Engineer: A tyrosine sits in the last helix of our target, a UPF0235 protein from Strongyloididae, and the starting nanobody lies against it.

The target sequence, possibly a single domain, is: MRRSFLLGMKKNIKNKPLKVKEAPTENQTGPIVKNPDGTIVIKIHATPGAKKNTILEIGDEEIRTQINSPPVDGKANDELISFFRDILDVKKSEIFIDKGLKSRNKLLVVNSPKYDVQTLKVKLYASLEK

The starting nanobody is: QVQLQESGGGLVQAGGSLRLSCAASGNPDAFNNAGWYRQAPGKEREFVAAIVPGDHIIYADSVKGRFTISRDNAKNTVYLQMNSLKPEDTAVYYCASETEKYWGQGTQVTVSS

How should I read what follows?

Analyst: Every structure and binding effect here is computed, not measured. Numbering runs sequentially along each chain, without an antibody scheme, so anything numbered 118 or higher is the target's. The tyrosine is Tyr125. Each mutant is built on and compared with the baseline, the best design so far.

Engineer: What about lysine in place of His56, which rests against Tyr125 from the binder's CDR2?

Analyst: Predicted affinity is about the same, so the baseline stays. Lysine also lies on Tyr125, now joined by the binder's Pro53. Its hydrocarbon stem probably substitutes for the histidine ring.

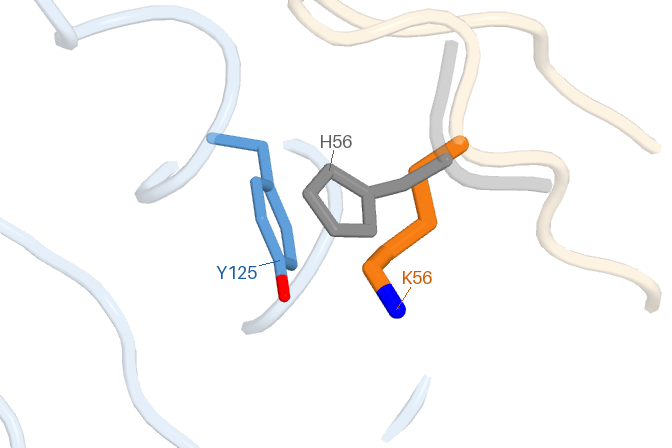
Lysine in place of His56 beside Tyr125, with the old side chain gray, the new one orange and the target blue. In every panel, a dashed line is a polar contact in that particular model; some don't hold up in repeat predictions, and the text doesn't count them.

Engineer: And isoleucine in place of Val52, which touches Val122 and Tyr125?

Analyst: That mutant is far less likely to bind, by the model, and has no reliable placement. Isoleucine adds just one carbon, which suggests a very tight fit against the helix.

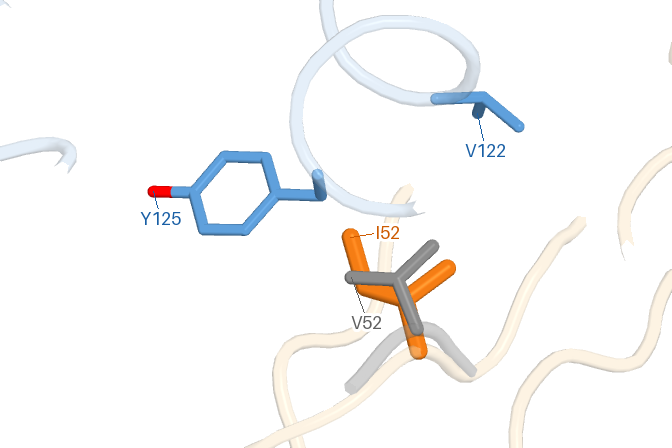
Isoleucine in place of Val52, with the target's Val122 and Tyr125.

Engineer: Gly54, in CDR2, has no lasting target contact. What does arginine do in its place?

Analyst: It is predicted to improve binding and joins the baseline. Arg54 hydrogen-bonds to the backbone of the target's Leu56 and Glu129 and leans on Leu128. The binder shifts, bringing its Asn33 against Ala126. Arginine's length and hydrogen-bond donors likely reach groups that glycine cannot.

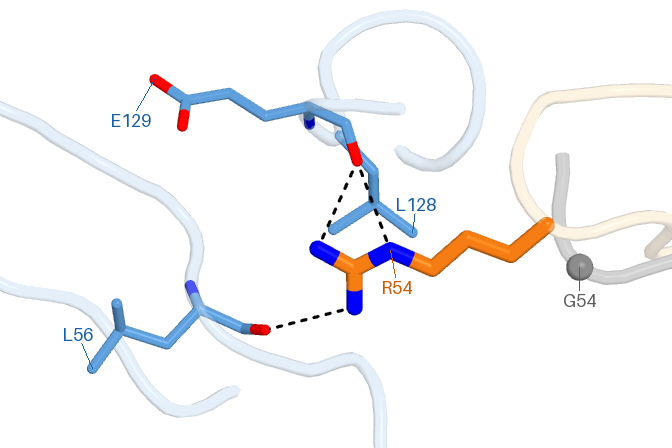
Arginine in place of Gly54, with the target's Leu56, Leu128 and Glu129.

Engineer: Next door, Pro53 sits against Ala126 and Leu128. What if glycine takes its place?

Analyst: Predicted affinity falls, so proline stays. The binder docks differently, with Gly53 only grazing Glu129. Losing the ring may cost both packing and loop stiffness in this setting.

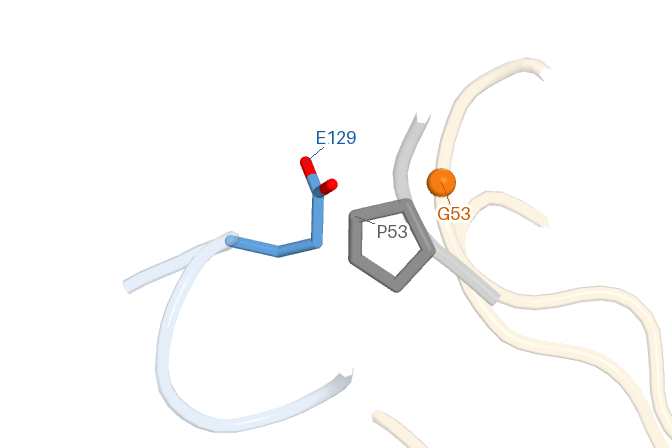
Glycine in place of Pro53 near Glu129, with the old binder overlaid on the new pose.

Engineer: Ile58, also in CDR2, touches Gln118, Lys121, Val122 and Tyr125. How does tyrosine fare in its place?

Analyst: It is strongly disfavored by the calculation, and no trustworthy complex emerges. A long, flat ring probably cannot settle where compact isoleucine nestles between helical turns.

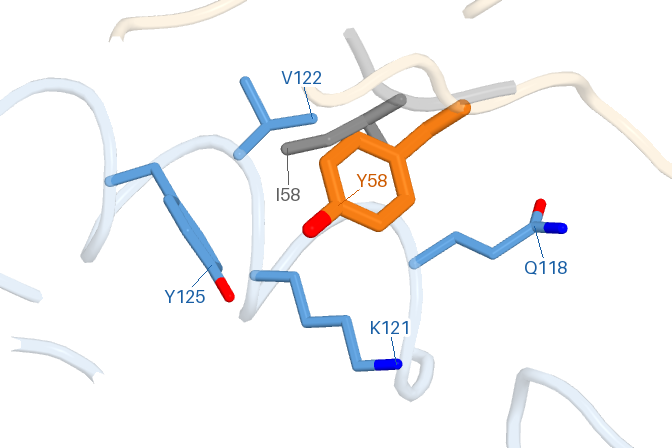
Tyrosine in place of Ile58, with Gln118, Lys121, Val122 and Tyr125.

Engineer: With Arg54 present, Val52 rests on Tyr125. What does isoleucine in its place do now?

Analyst: Predicted affinity falls steeply, and the docking is again uncertain. Arg54 apparently does not make room for the extra carbon.

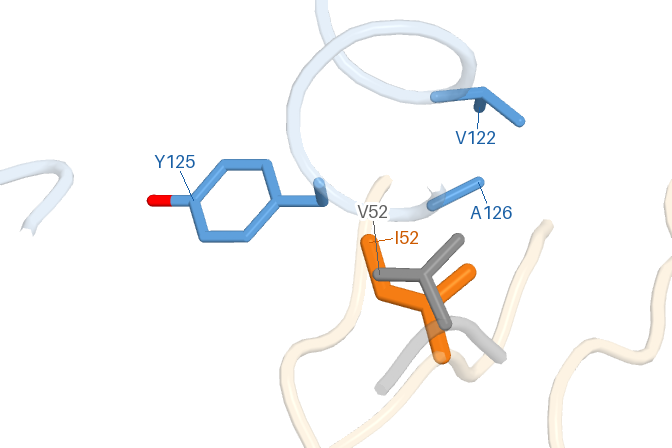
Isoleucine in place of Val52, with Val122, Tyr125 and Ala126.

Engineer: Consider alanine in place of His56, proline in place of Ile58 and phenylalanine in place of Tyr59. His56 meets Tyr125, Ile58 spans Gln118 to Tyr125, and Tyr59 brushes Gln118.

Analyst: Together they are predicted to impair binding severely, leaving no dependable arrangement. Alanine removes packing surface and proline could distort the backbone, but no single mutation can be blamed.

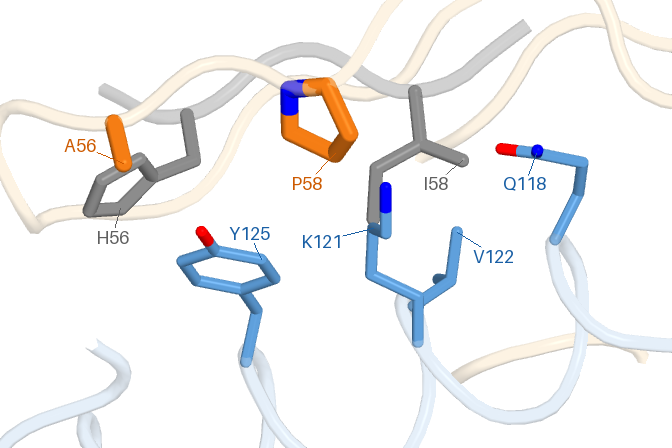
Proline in place of Ile58 and alanine in place of His56, with Gln118, Lys121, Val122 and Tyr125.

Engineer: What about tryptophan in place of Ile58, against that same stretch of helix?

Analyst: The mutant is much less likely to bind, by the model, which cannot place it with confidence. As with tyrosine, aromatic bulk seems to fit poorly.

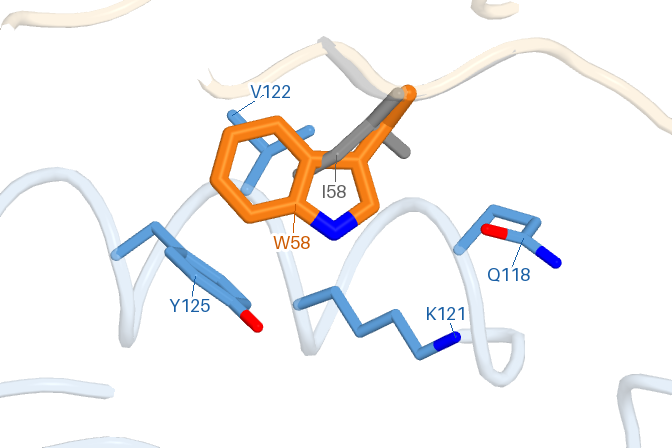
Tryptophan in place of Ile58, overlaid on the earlier pose with Gln118, Lys121, Val122 and Tyr125.

Engineer: Take serine in place of Asn32, valine in place of Ala50 and tyrosine in place of Val52. The originals touch Lys130, Val122 and Tyr125, respectively.

Analyst: The combination is heavily disfavored by the calculation, with no convincing bound structure. Enlarging two neighboring CDR2 residues plausibly crowds the helix, though their effects are not separated.

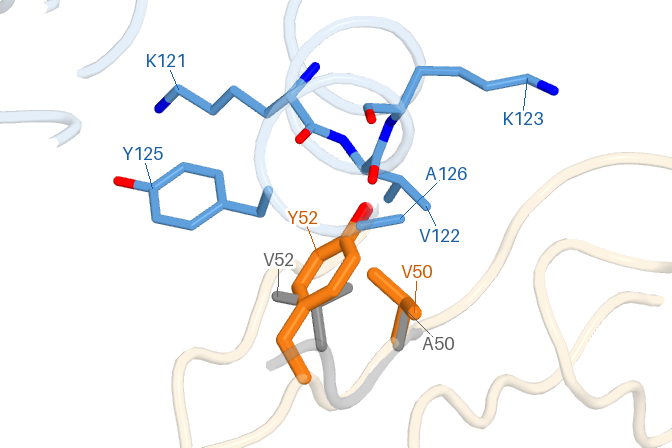
Tyrosine in place of Val52 and valine in place of Ala50, overlaid on the earlier pose near Val122 and Tyr125.

Engineer: And serine in place of Asn32 alone, where CDR1 meets Lys130?

Analyst: Predicted affinity hardly moves, and the baseline keeps asparagine. The binder shifts, and serine both touches and hydrogen-bonds to Lys130. A bond to a flexible terminal lysine may be worth little. This also points to the CDR2 mutations as the previous mutant's problem.

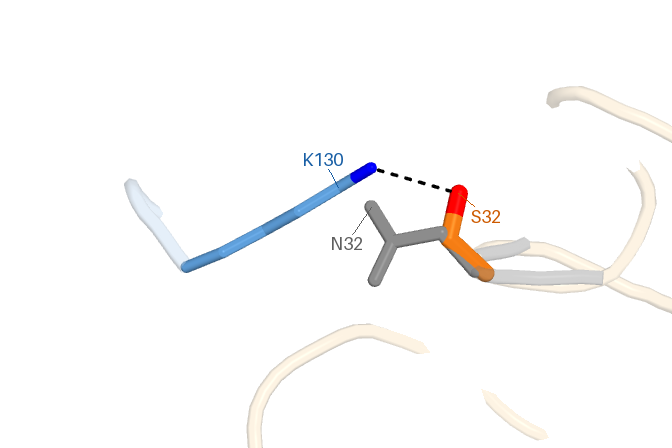
Serine in place of Asn32, with Lys130.

Engineer: What of aspartate in place of Asn33, serine in place of Ala50 and histidine in place of Val52? Those currently touch Ala126, Val122 and Tyr125, in that order.

Analyst: The set is predicted to diminish binding and is dropped. In a shifted pose, Asp33 keeps Ala126 and forms a salt bridge with Lys130, His52 meets Val122 and Tyr125, and Ser50 scarcely reaches Val122. The binder's His56 hydrogen-bonds to Tyr125, and its Glu98 touches Val122. However, Pro53 leaves Ala126, and Arg54 loses Leu128 and Glu129. Those losses, with added polarity against a nonpolar patch, may outweigh the gains.

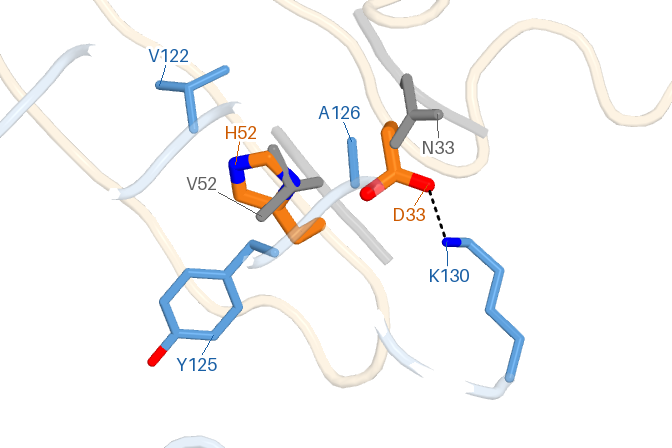
Histidine in place of Val52 and aspartate in place of Asn33, with Val122, Tyr125, Ala126 and Lys130.

Engineer: Suppose we have tryptophan in place of Val52, valine in place of His56 and histidine in place of Tyr59. The first two originals contact Tyr125, and the third skims Gln118.

Analyst: Predicted affinity falls sharply, and the binder finds no credible seat. Bulk at 52 is a reasonable suspect, but the other mutations may contribute.

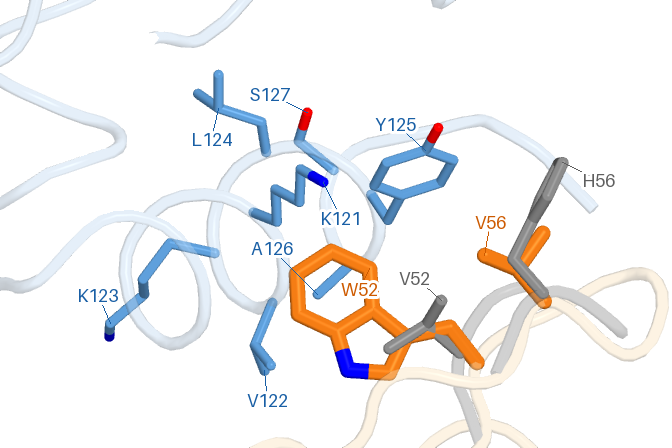
Tryptophan in place of Val52 and valine in place of His56, overlaid on the earlier pose beside target residues Lys121 to Ser127.

Engineer: How about arginine in place of Asn32, lysine in place of His56 and leucine in place of Thr99? Asn32 touches Lys130, His56 touches Tyr125, and Thr99, in CDR3, touches Lys123.

Analyst: This mutant is more likely to bind, by the model, and becomes the baseline. Arg32 keeps Lys130 and hydrogen-bonds to the Leu128 backbone, Lys56 stays on Tyr125, and Leu99 covers Val122 and Ala126. As the binder shifts, its Phe47 leaves Gln118 and Ile58 leaves Tyr125. Lys56 was neutral earlier, so the new backbone bond and nonpolar packing are plausible causes, though neither is isolated.

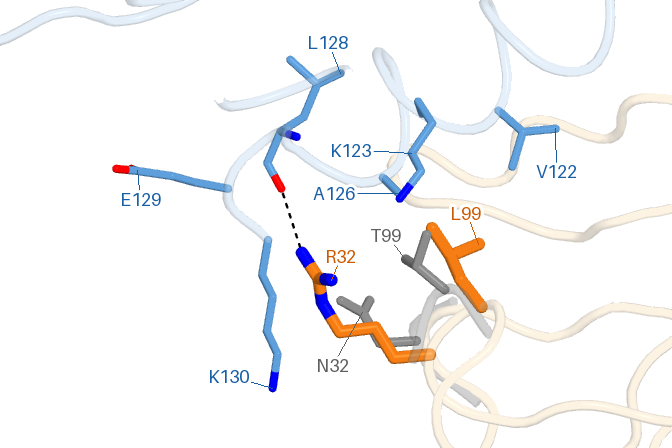
Leucine in place of Thr99 and arginine in place of Asn32, with Val122, Lys123, Ala126, Leu128, Glu129 and Lys130.

Engineer: What about valine in place of Asn33, the CDR1 residue against Ala126?

Analyst: It is predicted to boost binding and is carried forward. Val33 keeps that contact, while Val52 takes over from Leu99 in touching Val122. A nonpolar side chain probably suits alanine's methyl group better than an amide does.

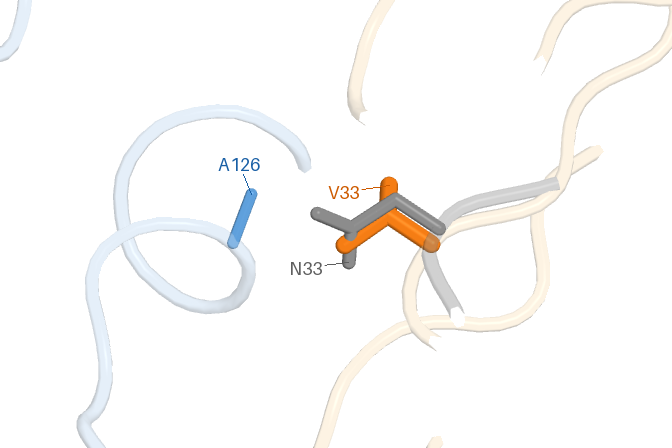
Valine in place of Asn33, with Ala126.

Engineer: Pro53 now lies on Tyr125 and Ala126. What does glycine in its place do on this baseline?

Analyst: The calculation is roughly indifferent, so proline remains. Gly53 just grazes Glu129, Arg54 loses Leu128 and Glu129, and Val52 trades Val122 for Ala126. Lys56 gains a hydrogen bond to Tyr125. Such rearrangements may compensate, but the contacts do not clearly explain why glycine is tolerated this time.

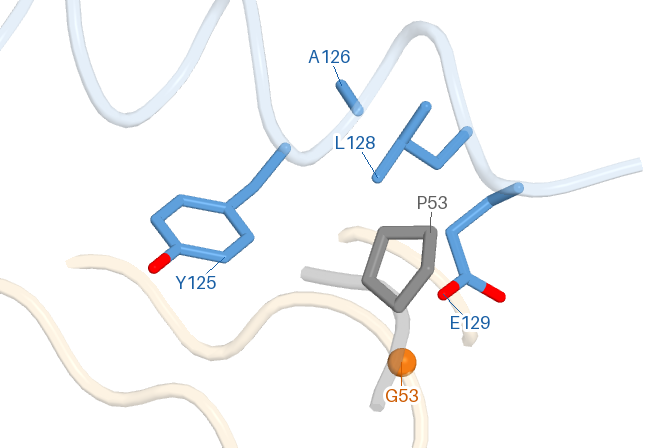
Glycine in place of Pro53, with Tyr125, Ala126, Leu128 and Glu129.

Engineer: And isoleucine in place of Pro53, facing the same two residues?

Analyst: That is predicted to impair binding and is not kept. Ile53 retains both contacts and adds Leu128, so lost packing is no explanation. The loop may accommodate a branched side chain poorly.

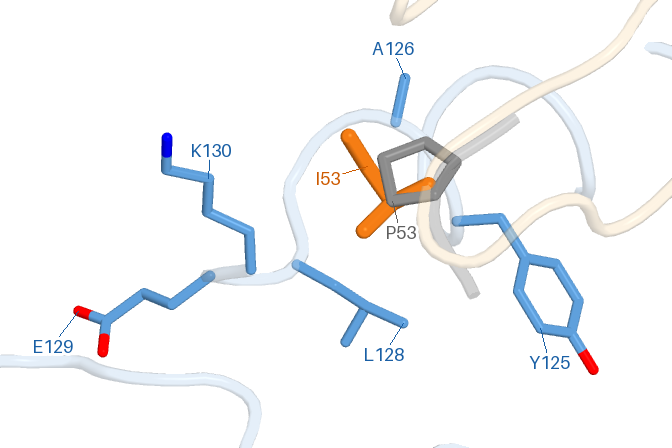
Isoleucine in place of Pro53, with Tyr125, Ala126, Leu128, Glu129 and Lys130.

Engineer: What about tryptophan alone in place of Val52, which contacts Val122 and Tyr125?

Analyst: Predicted affinity falls a long way. The binder adopts a different pose, with Trp52 hardly reaching Val122. The large ring presumably cannot fit the space valine fills.

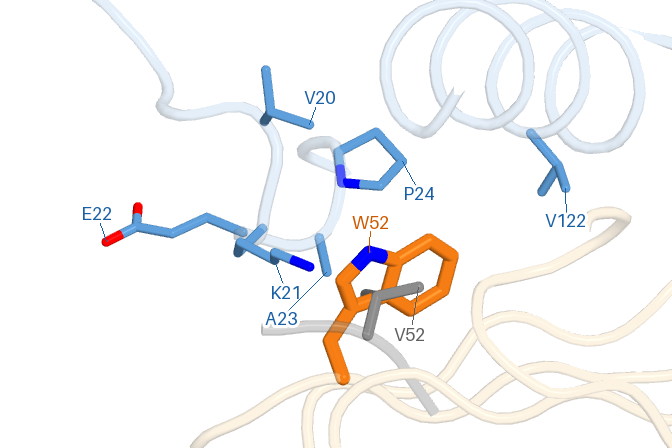
Tryptophan in place of Val52 near the target's Val20 to Pro24 and Val122, with the old binder overlaid on the new pose.

Engineer: Which design comes out best overall?

Analyst: The one carrying Arg32, Val33, Arg54, Lys56 and Leu99. It is far more likely to bind than the start, by the model, and its predicted interface is confident.

Its sequence is: QVQLQESGGGLVQAGGSLRLSCAASGNPDAFRVAGWYRQAPGKEREFVAAIVPRDKIIYADSVKGRFTISRDNAKNTVYLQMNSLKPEDTAVYYCASELEKYWGQGTQVTVSS

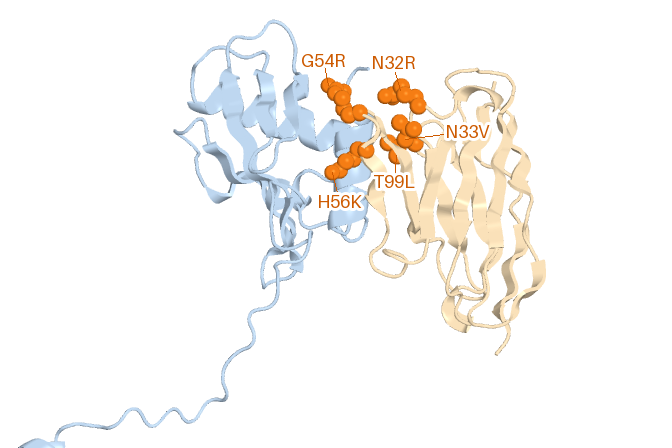
The final complex, with the target pale blue, the binder pale orange and side chains that differ from the start as orange spheres.

Engineer: So what does this target want from a binder?

Analyst: The predictions favor compact nonpolar side chains against Val122, Tyr125 and Ala126: the binder's Val33, Ala50, Val52, Pro53 and Ile58, flanked by Phe47 and Leu99. Position 56 accepts histidine or lysine against Tyr125. Beyond the helix, they favor long hydrogen-bond donors reaching the backbone, with Arg54 at Glu129 and, on less direct evidence, Arg32 at Leu128. The framework's Asp61 and Lys64 pair with the target's Asn27 and Glu26, though their worth is untested.

The predictions argue against anything larger than valine at 52, aromatic rings at 58 and isoleucine at 53, and glycine at 53 is neutral at best. An added contact or salt bridge does not guarantee higher predicted affinity, so preserve the close fit along the helix first.